# Recognition of Thiamine S protein by an antibody Fv

The starting design is an antibody Fv that lies against Thiamine S protein from Methanoplanus, using mainly its heavy-chain CDR-H3 and light-chain CDR-L2 loops. All structures and outcomes here are computed, and none has been tested experimentally.

Target sequence: MRCKFTLTKENITKEAEFEEGTPLSDLLFNCGIIPDTVIIELNGRIIPEDEPAEEADYDVVTTASRG

Starting design: VH: EVQLVESGPGLVQPSQSLSITCTVSGFSLSSRGLHWVRQSPGKGLEWLGVIWSGGDTDYNAAFISRLSITKDNSKSQVFFKMNSLQPNDTAVYYCDRVISGGSGIIYWGQGTLVTVSA VL: DVLMTQSPLSLPVSLGDQASISCRSSQTLLDSDGNIYLEWYLQKPGQSPKLLIYKDSKKLYGVPDRFSGSGSGTDFTLKISRVEAEDLGVYYCFQSLDSSPTFGGGTKLEIK

Backbone model:
Amino acid sequence: MRCKFTLTKENITKEAEFEEGTPLSDLLFNCGIIPDTVIIELNGRIIPEDEPAEEADYDVVTTASRG
Amino acid sequence: EVQLVESGPGLVQPSQSLSITCTVSGFSLSSRGLHWVRQSPGKGLEWLGVIWSGGDTDYNAAFISRLSITKDNSKSQVFFKMNSLQPNDTAVYYCDRVISGGSGIIYWGQGTLVTVSA
Amino acid sequence: DVLMTQSPLSLPVSLGDQASISCRSSQTLLDSDGNIYLEWYLQKPGQSPKLLIYKDSKKLYGVPDRFSGSGSGTDFTLKISRVEAEDLGVYYCFQSLDSSPTFGGGTKLEIK
Repeated sequence: MRCKFTLTKENITKEAEFEEGTPLSDLLFNCGIIPDTVIIELNGRIIPEDEPAEEADYDVVTTASRG
Repeated sequence: EVQLVESGPGLVQPSQSLSITCTVSGFSLSSRGLHWVRQSPGKGLEWLGVIWSGGDTDYNAAFISRLSITKDNSKSQVFFKMNSLQPNDTAVYYCDRVISGGSGIIYWGQGTLVTVSA
Repeated sequence: DVLMTQSPLSLPVSLGDQASISCRSSQTLLDSDGNIYLEWYLQKPGQSPKLLIYKDSKKLYGVPDRFSGSGSGTDFTLKISRVEAEDLGVYYCFQSLDSSPTFGGGTKLEIK
């Protein structure tokens, strides 16, 4: 399975390959993105990093929040 | 799968201390903070405090003199202790985890009812 | 502490009605980062509260499109365009701007 992460503030796109059931946090980590530093959005909705990844194009918004 | 489970005493006598243990699974306490909230008929939902991933704490000012939150990362447990309970401390107590960014409570424990006898 | 005031306390509706629930904060929840630190939760009977709206207007995944949040720095509204039976319960607003977050008193959405 494949998905994309678009870091919307940095205007960078990263691709990930994964097996069904893999958490989004694992894929972010494998792409060099610390999950605590970002909010994940799909179709205008916030998705928790603990959710299994789907074949989709996610928006990833870097936050300044304490992690 | 993320899970939070509170374990508390049920009944507490006035002026005694309350101890609740939150056991977590599906994430590490070294990477996520854990919050505490209670719900009572008289005061509704009240945020009580947080223990951050690094071990620092923040407490609601109304509770800071009698509340202590600690943890053991290796046991995946957070310990909530509140002293000097009174009948108006009767509530359901929750441990909670937020989404990234330090807000948005997406995981709630089932809650544990603590009754302080009159 | 930031005081959070909700109105109404009870909102009786018929299924299919539009519902509008208000929340007011004693201080602005708009931060210098441009975000509004206001959340909405629904608690159904016998359940823990559930997050619906994050940062004033952003829906959590799985939240139906009929829900929408909006607001200014101190005045906030949750709207339900067509109330369904699963929407009944108590709605809470919550500020997470500072180190002492606070909930509103709740609004019970119930059948007439």

Residues are numbered sequentially along each chain, not by an antibody convention. The heavy chain meets an acidic patch on the target: Arg32 forms salt bridges with Asp36 and Glu49, Arg97 pairs with Glu49 and Asp50, and Tyr107 hydrogen-bonds to Asp50. Heavy-chain Ile99 and Ile106 rest on target Pro48, while Trp52 and Asp56 engage target Arg66. The light chain follows the target's Arg45–Pro48 segment, making backbone hydrogen bonds to Ile46 and salt bridges to Glu41 and Arg45.

## Heavy-chain Ser100→Trp

The Ser100→Trp mutant underperforms the starting design in silico. The small CDR-H3 serine lies against target Glu49, but with tryptophan the complex cannot be placed reliably. The indole may need more room than this position offers.

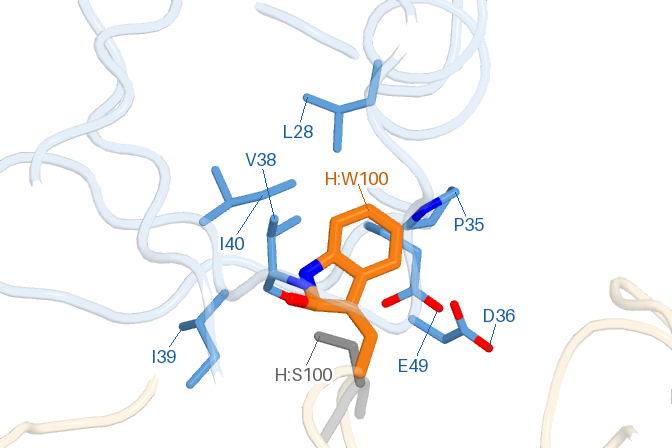
Heavy-chain Ser100→Trp near target Pro35, Val38, Ile39 and Glu49, with the old side chain gray, the new one orange and target residues blue. Dashes in these pictures mark polar contacts in a single prediction; a bond that most other predictions lack is treated as absent in the text.

## Heavy-chain Arg32→Tyr

Arg32→Tyr is predicted to weaken binding. In CDR-H1, the arginine bridges target Asp36 and Glu49, and a neutral phenol cannot supply that charge. The mutant's placement is too uncertain to assign new contacts.

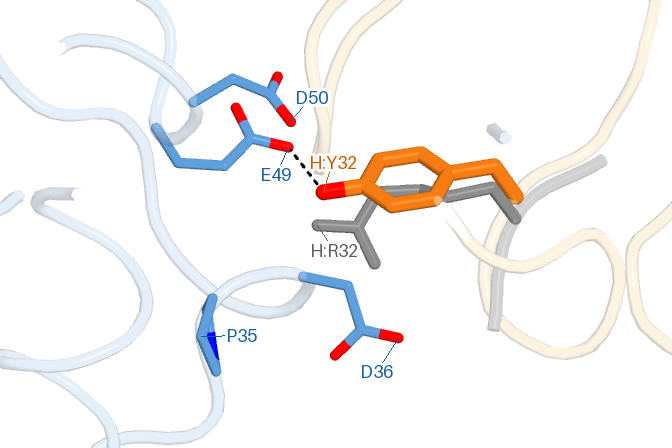
Heavy-chain Arg32→Tyr with target Asp36, Glu49 and Asp50.

## Heavy-chain Ser100→Tyr

With Ser100→Tyr, the design falls far behind in the prediction. The serine's fit against target Glu49 gives way to an unsettled binding mode. Tyrosine retains a hydroxyl but carries it on a large ring, again suggesting a problem of size.

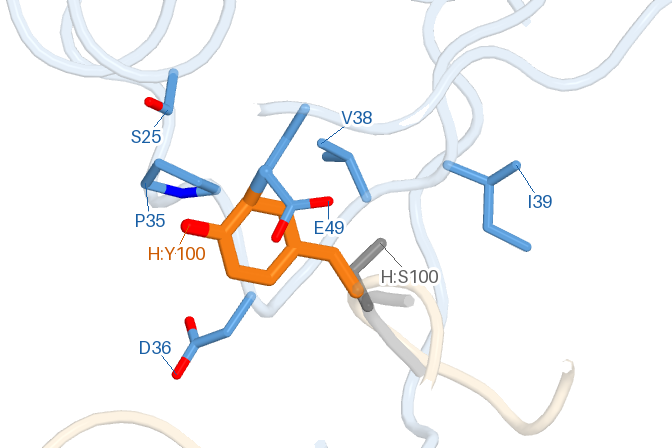
Heavy-chain Ser100→Tyr among target Pro35, Asp36, Val38 and Glu49.

## Heavy-chain Gly102→Arg

Gly102→Arg is predicted to be deleterious. This CDR-H3 glycine only grazes target Ser65 and Arg66, and the mutant has no well-defined orientation. Repulsion from Arg66 or lost loop flexibility could be responsible.

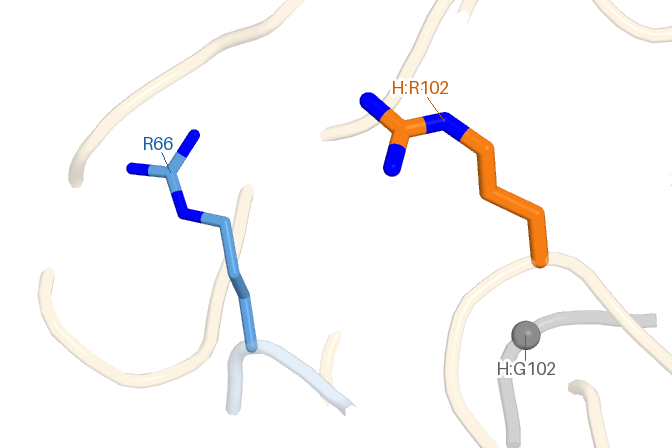
Heavy-chain Gly102→Arg beside target Arg66.

## Heavy-chain Arg97→Leu and Ser100→Arg

Combining Arg97→Leu with Ser100→Arg gives a much poorer predicted binder. Leucine cannot reproduce the salt bridges from Arg97 to target Glu49 and Asp50, and a long side chain replaces the serine next to Glu49. No dependable arrangement emerges, and either swap could be the cause. The starting design remains the current lead.

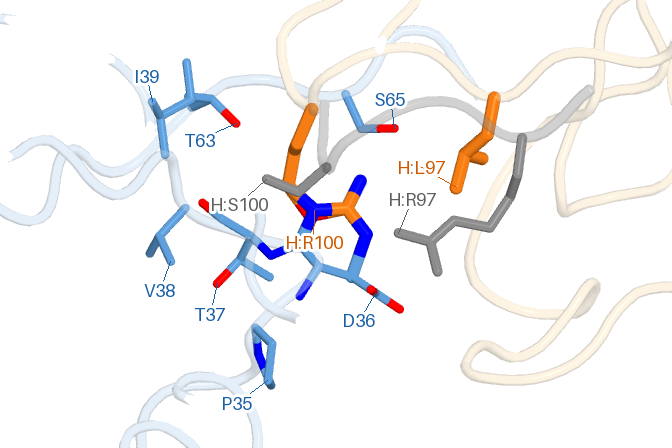
Heavy-chain Arg97→Leu and Ser100→Arg with target Pro35, Asp36, Ile39 and Thr63.

## Light-chain Leu30→Val and Lys59→Leu

Together, Leu30→Val and Lys59→Leu are predicted to strengthen binding. Position 30, in CDR-L1, makes no lasting target contact in either form. In CDR-L2, Leu59 preserves the lysine's packing against target Arg45 and its backbone hydrogen bond with Ile46. Removing a positive charge beside Arg45 plausibly helps, although neither swap is tested alone. Both carry forward into the current lead.

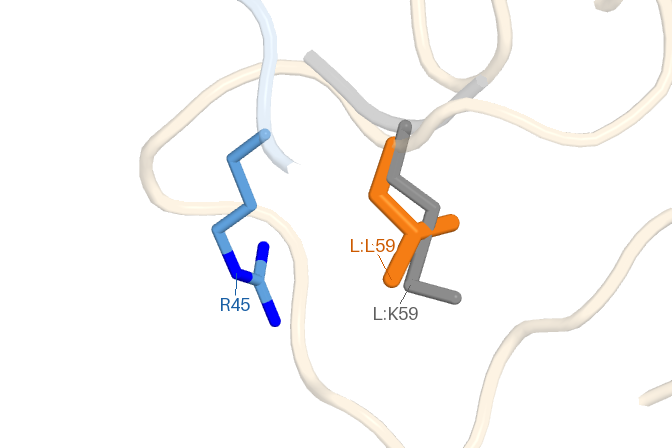
Light-chain Lys59→Leu next to target Arg45.

## Light-chain Tyr54→Leu

The Tyr54→Leu mutant outperforms the current lead in silico. The framework tyrosine touches target Ile39 and Ile46, whereas leucine touches only Ile46. Elsewhere, light-chain Lys55 gains a salt bridge to target Glu41, and heavy-chain Trp52 reaches target Gly67. A smaller hydrophobic side chain may let the surrounding residues settle more favorably. The swap is kept.

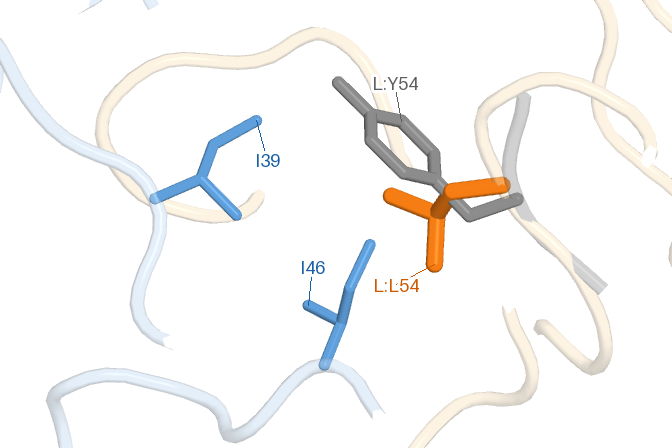
Light-chain Tyr54→Leu facing target Ile39 and Ile46.

## Heavy-chain Ser100→Trp and Gly101→Phe

The pair Ser100→Trp and Gly101→Phe comes out behind in the prediction. In the current lead, Ser100 hydrogen-bonds to target Glu49 and the backbone of Pro35 and Val38, while the Gly101 backbone bonds to Asp36 and Thr63.

The rings replace these bonds with packing, Trp100 on target Ile39 and Thr63 and Phe101 on Asp36, Ser65 and Arg66. Heavy-chain Asp56 also loses its salt bridge to Arg66. The added surface apparently fails to repay the lost polar interactions.

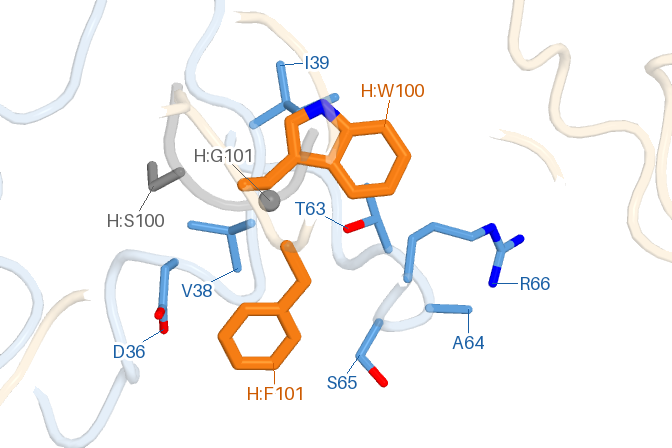
Heavy-chain Ser100→Trp and Gly101→Phe with target Asp36, Ile39, Thr63 and Arg66.

## Heavy-chain Asp58→Glu

Asp58→Glu is predicted to be neutral. The CDR-H2 aspartate scarcely reaches target Arg66, and the longer glutamate forms a salt bridge with it. An ion pair near the target's C-terminus may gain little over solvation by water. The current lead is unchanged.

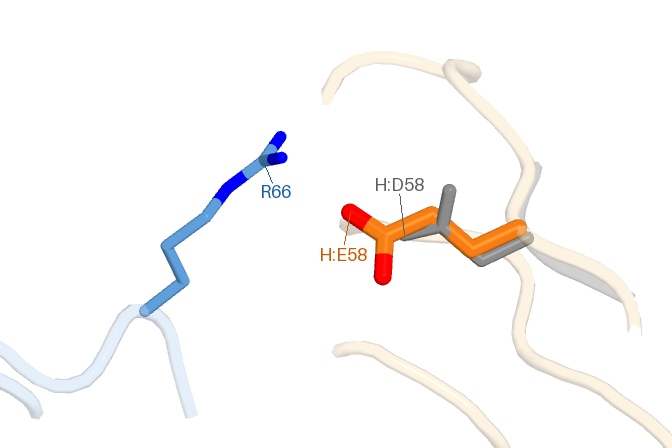
Heavy-chain Asp58→Glu and target Arg66.

## Heavy-chain Arg32→Lys and Arg97→Glu

The mutant carrying Arg32→Lys and Arg97→Glu underperforms in silico. Lys32 maintains the salt bridge to target Glu49, but Glu97 loses the arginine's bridges to Glu49 and Asp50 and finds no stable partner. Charge reversal beside the acidic patch is the likelier cause, though the swaps are not separated.

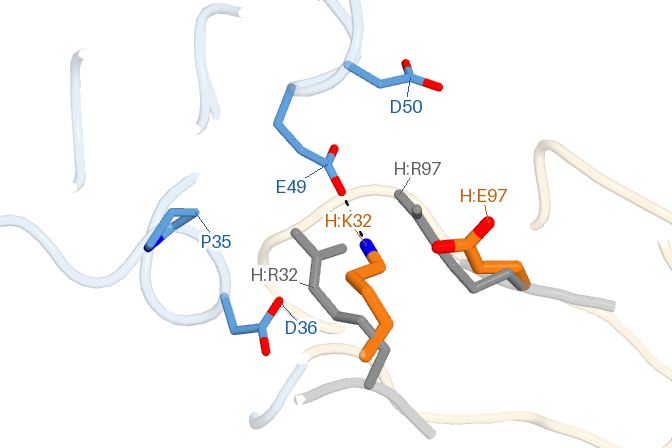
Heavy-chain Arg32→Lys and Arg97→Glu near target Asp36, Glu49 and Asp50.

## Heavy-chain Ser31→Ala

Ser31→Ala leaves predicted binding about the same. Both side chains merely brush target Asp36, so this CDR-H1 hydroxyl seems dispensable. Heavy-chain Ser100 loses a hydrogen bond to target Glu49 without evident cost. The swap is not retained.

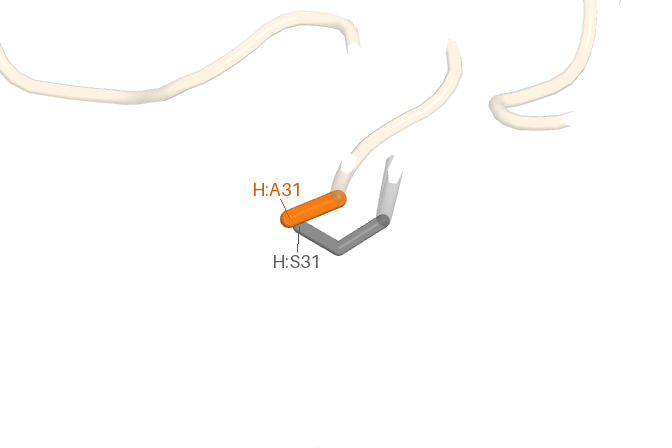
Heavy-chain Ser31→Ala, with no target residue close enough to be drawn.

## Heavy-chain Gly101→Lys and Tyr107→Lys

With Gly101→Lys and Tyr107→Lys, the design draws level with the current lead in the prediction. Lys101 keeps a backbone bond to target Asp36 and adds another, but loses the one to Thr63. Lys107 gives up the tyrosine's hydrogen bond and packing with target Asp50.

Heavy-chain Ser100 gains bonds to target Asp36 and Thr63, while heavy-chain Asp56 and Ile99 lose their respective contacts with Arg66 and Pro48. Gains and losses may cancel, and neither swap is adopted.

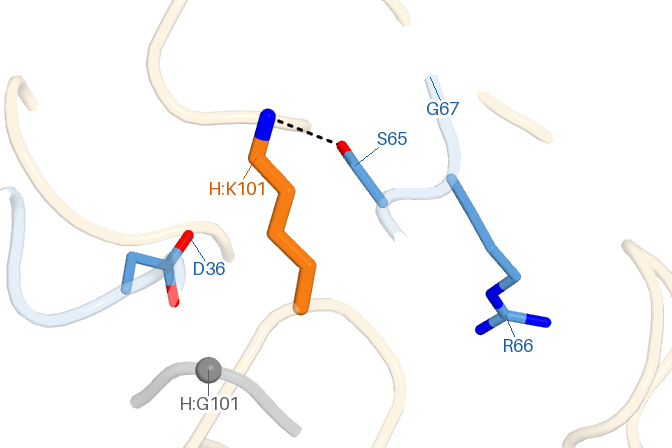
Heavy-chain Gly101→Lys near target Asp36, Ser65 and Arg66, with the old binder laid onto the new pose.

## Heavy-chain Gly33→Asn

Gly33→Asn is predicted to be beneficial. The CDR-H1 glycine has no persistent target contact, and asparagine only skims Asp36, which hardly explains the result. The larger change is in CDR-H3: Gly101 gains backbone hydrogen bonds with target Pro35 and Val38, while Ser100 packs against Pro35 and loses two hydrogen bonds. Asparagine may act indirectly by repositioning that loop. This mutant becomes the current lead.

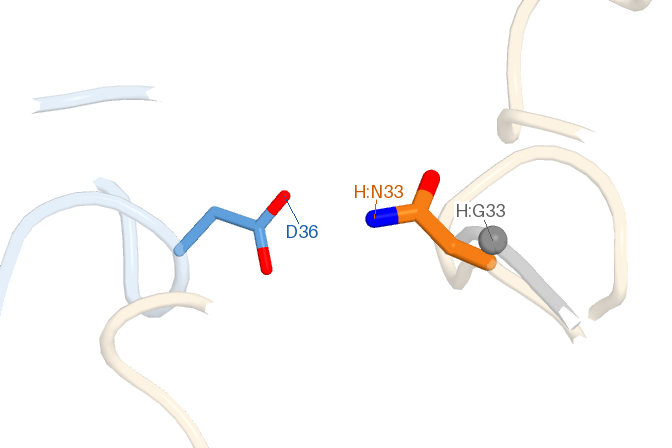
Heavy-chain Gly33→Asn beside target Asp36.

## Heavy-chain Ser100→Trp and Ile106→Val

Ser100→Trp with Ile106→Val yields a poorer predicted binder. Trp100 still hydrogen-bonds to the backbone of target Val38 and packs against Val38, Ile39 and Ile46, but abandons the serine's contacts with Pro35 and Glu49. Heavy-chain Gly101 loses its bonds to target Pro35 and Thr63, and the shorter Val106 hardly reaches Pro48. Both swaps may contribute, with the tryptophan again appearing to disturb the loop.

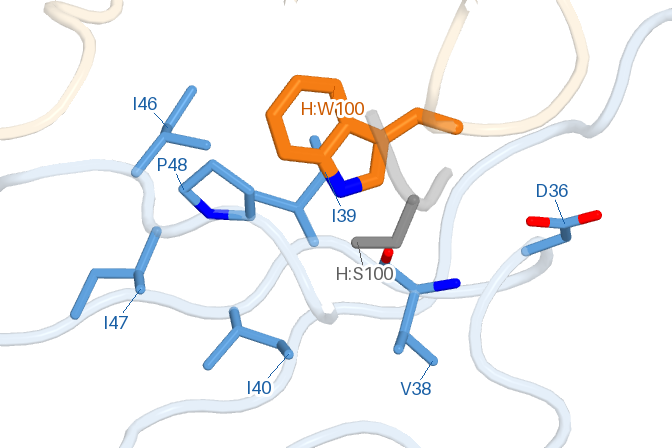
Heavy-chain Ser100→Trp among target Val38, Ile39 and Ile46.

## Heavy-chain Arg32→Tyr

On the current lead, Arg32→Tyr is predicted to weaken binding. Tyrosine hydrogen-bonds to target Glu49 and lies against it, replacing the arginine's salt bridge, while heavy-chain Tyr107 stops packing on target Asp50. As in the starting design, a neutral group seems an inadequate substitute for positive charge.

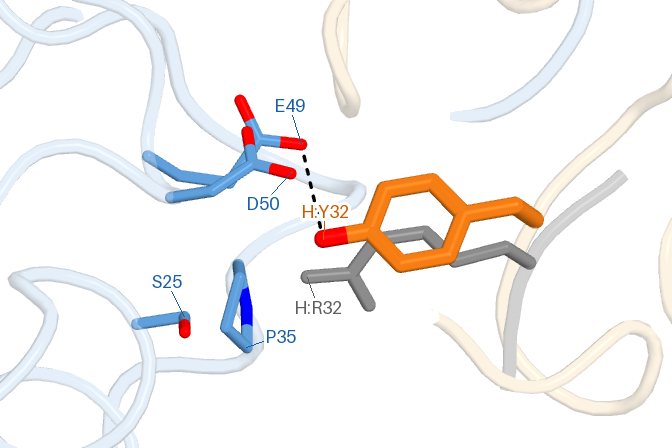
Heavy-chain Arg32→Tyr with target Pro35, Glu49 and Asp50.

## Heavy-chain Tyr107→Asp

Tyr107→Asp is predicted to be strongly deleterious. A ring that packs against and hydrogen-bonds to target Asp50 becomes a like charge beside it. Heavy-chain Arg97 loses its bridge to target Glu49, and Ser100 and Gly101 lose bonds to Val38 and Pro35, respectively. Since the earlier mutant containing Lys107 holds level without the ring, repulsion probably matters more than the missing tyrosine.

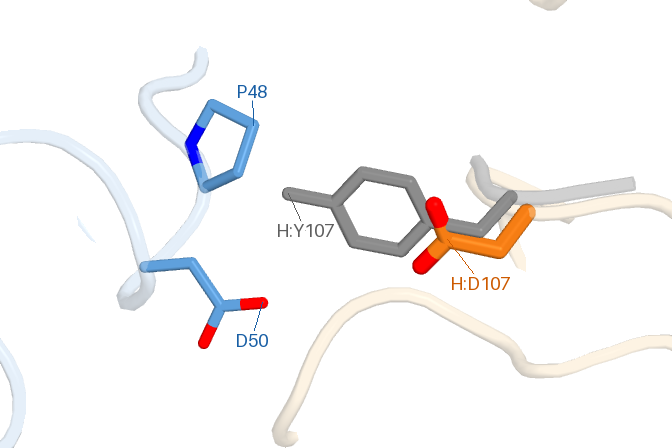
Heavy-chain Tyr107→Asp near target Pro48 and Asp50.

## Light-chain Leu59→Trp

The Leu59→Trp mutant comes out behind in the prediction. Tryptophan keeps the contacts with target Arg45 and Ile46 and adds a backbone hydrogen bond with Gly44. However, light-chain Leu60 loses its packing on Ile46, and heavy-chain Ser100 and Gly101 lose contacts with target Pro35. The bulky ring may shift the whole Fv.

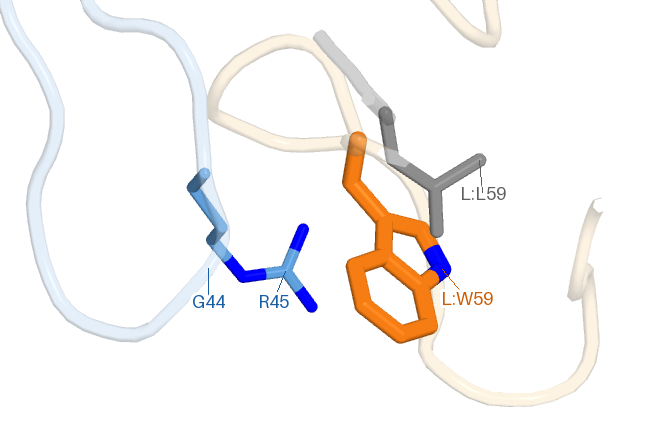
Light-chain Leu59→Trp beside target Gly44 and Arg45.

## The resulting design

The best design carries heavy-chain Gly33→Asn and light-chain Leu30→Val, Tyr54→Leu and Lys59→Leu. It far outperforms the starting design in silico, though its modelled interface is only moderately confident.

Final design: VH: EVQLVESGPGLVQPSQSLSITCTVSGFSLSSRNLHWVRQSPGKGLEWLGVIWSGGDTDYNAAFISRLSITKDNSKSQVFFKMNSLQPNDTAVYYCDRVISGGSGIIYWGQGTLVTVSA VL: DVLMTQSPLSLPVSLGDQASISCRSSQTLVDSDGNIYLEWYLQKPGQSPKLLILKDSKLLYGVPDRFSGSGSGTDFTLKISRVEAEDLGVYYCFQSLDSSPTFGGGTKLEIK

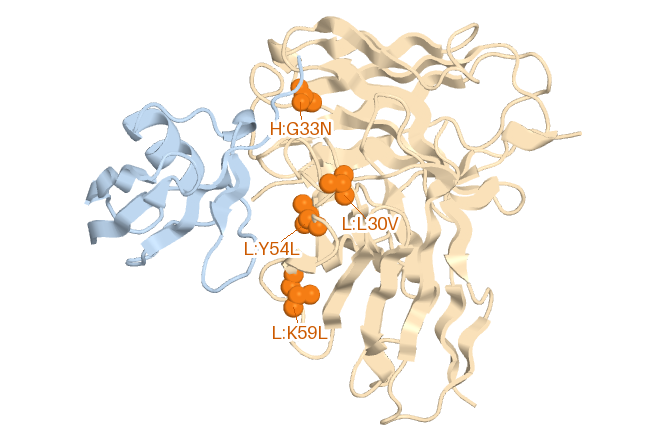
The whole final complex, with the target pale blue, the binder pale orange and side chains that differ from the start as orange spheres.

## What this target wants from a binder

The predictions favor positive charge facing target Glu49 and Asp50, supplied by heavy-chain Arg32 and Arg97. Tyrosine suits heavy-chain position 107, and acids there or at position 97 are best avoided.

Against target Pro35–Val38, they favor a compact CDR-H3 that makes hydrogen bonds through Ser100 and the Gly101 backbone, perhaps aided by heavy-chain Asn33. Every mutant with a large residue at position 100 fares worse, as does arginine at 102, although Lys101 is tolerated alongside Lys107.

Along target Arg45–Pro48, the preference is for medium-sized aliphatic side chains: light-chain Leu54, Leu59 and Leu60, and heavy-chain Ile99 and Ile106. These accompany backbone pairing with Ile46 and salt bridges from light-chain Lys58 to target Glu41 and light-chain Asp65 to Arg45. Tyrosine at light-chain position 54 and tryptophan at 59 are disfavored, and an extra salt bridge to target Arg66 brings no clear predicted gain.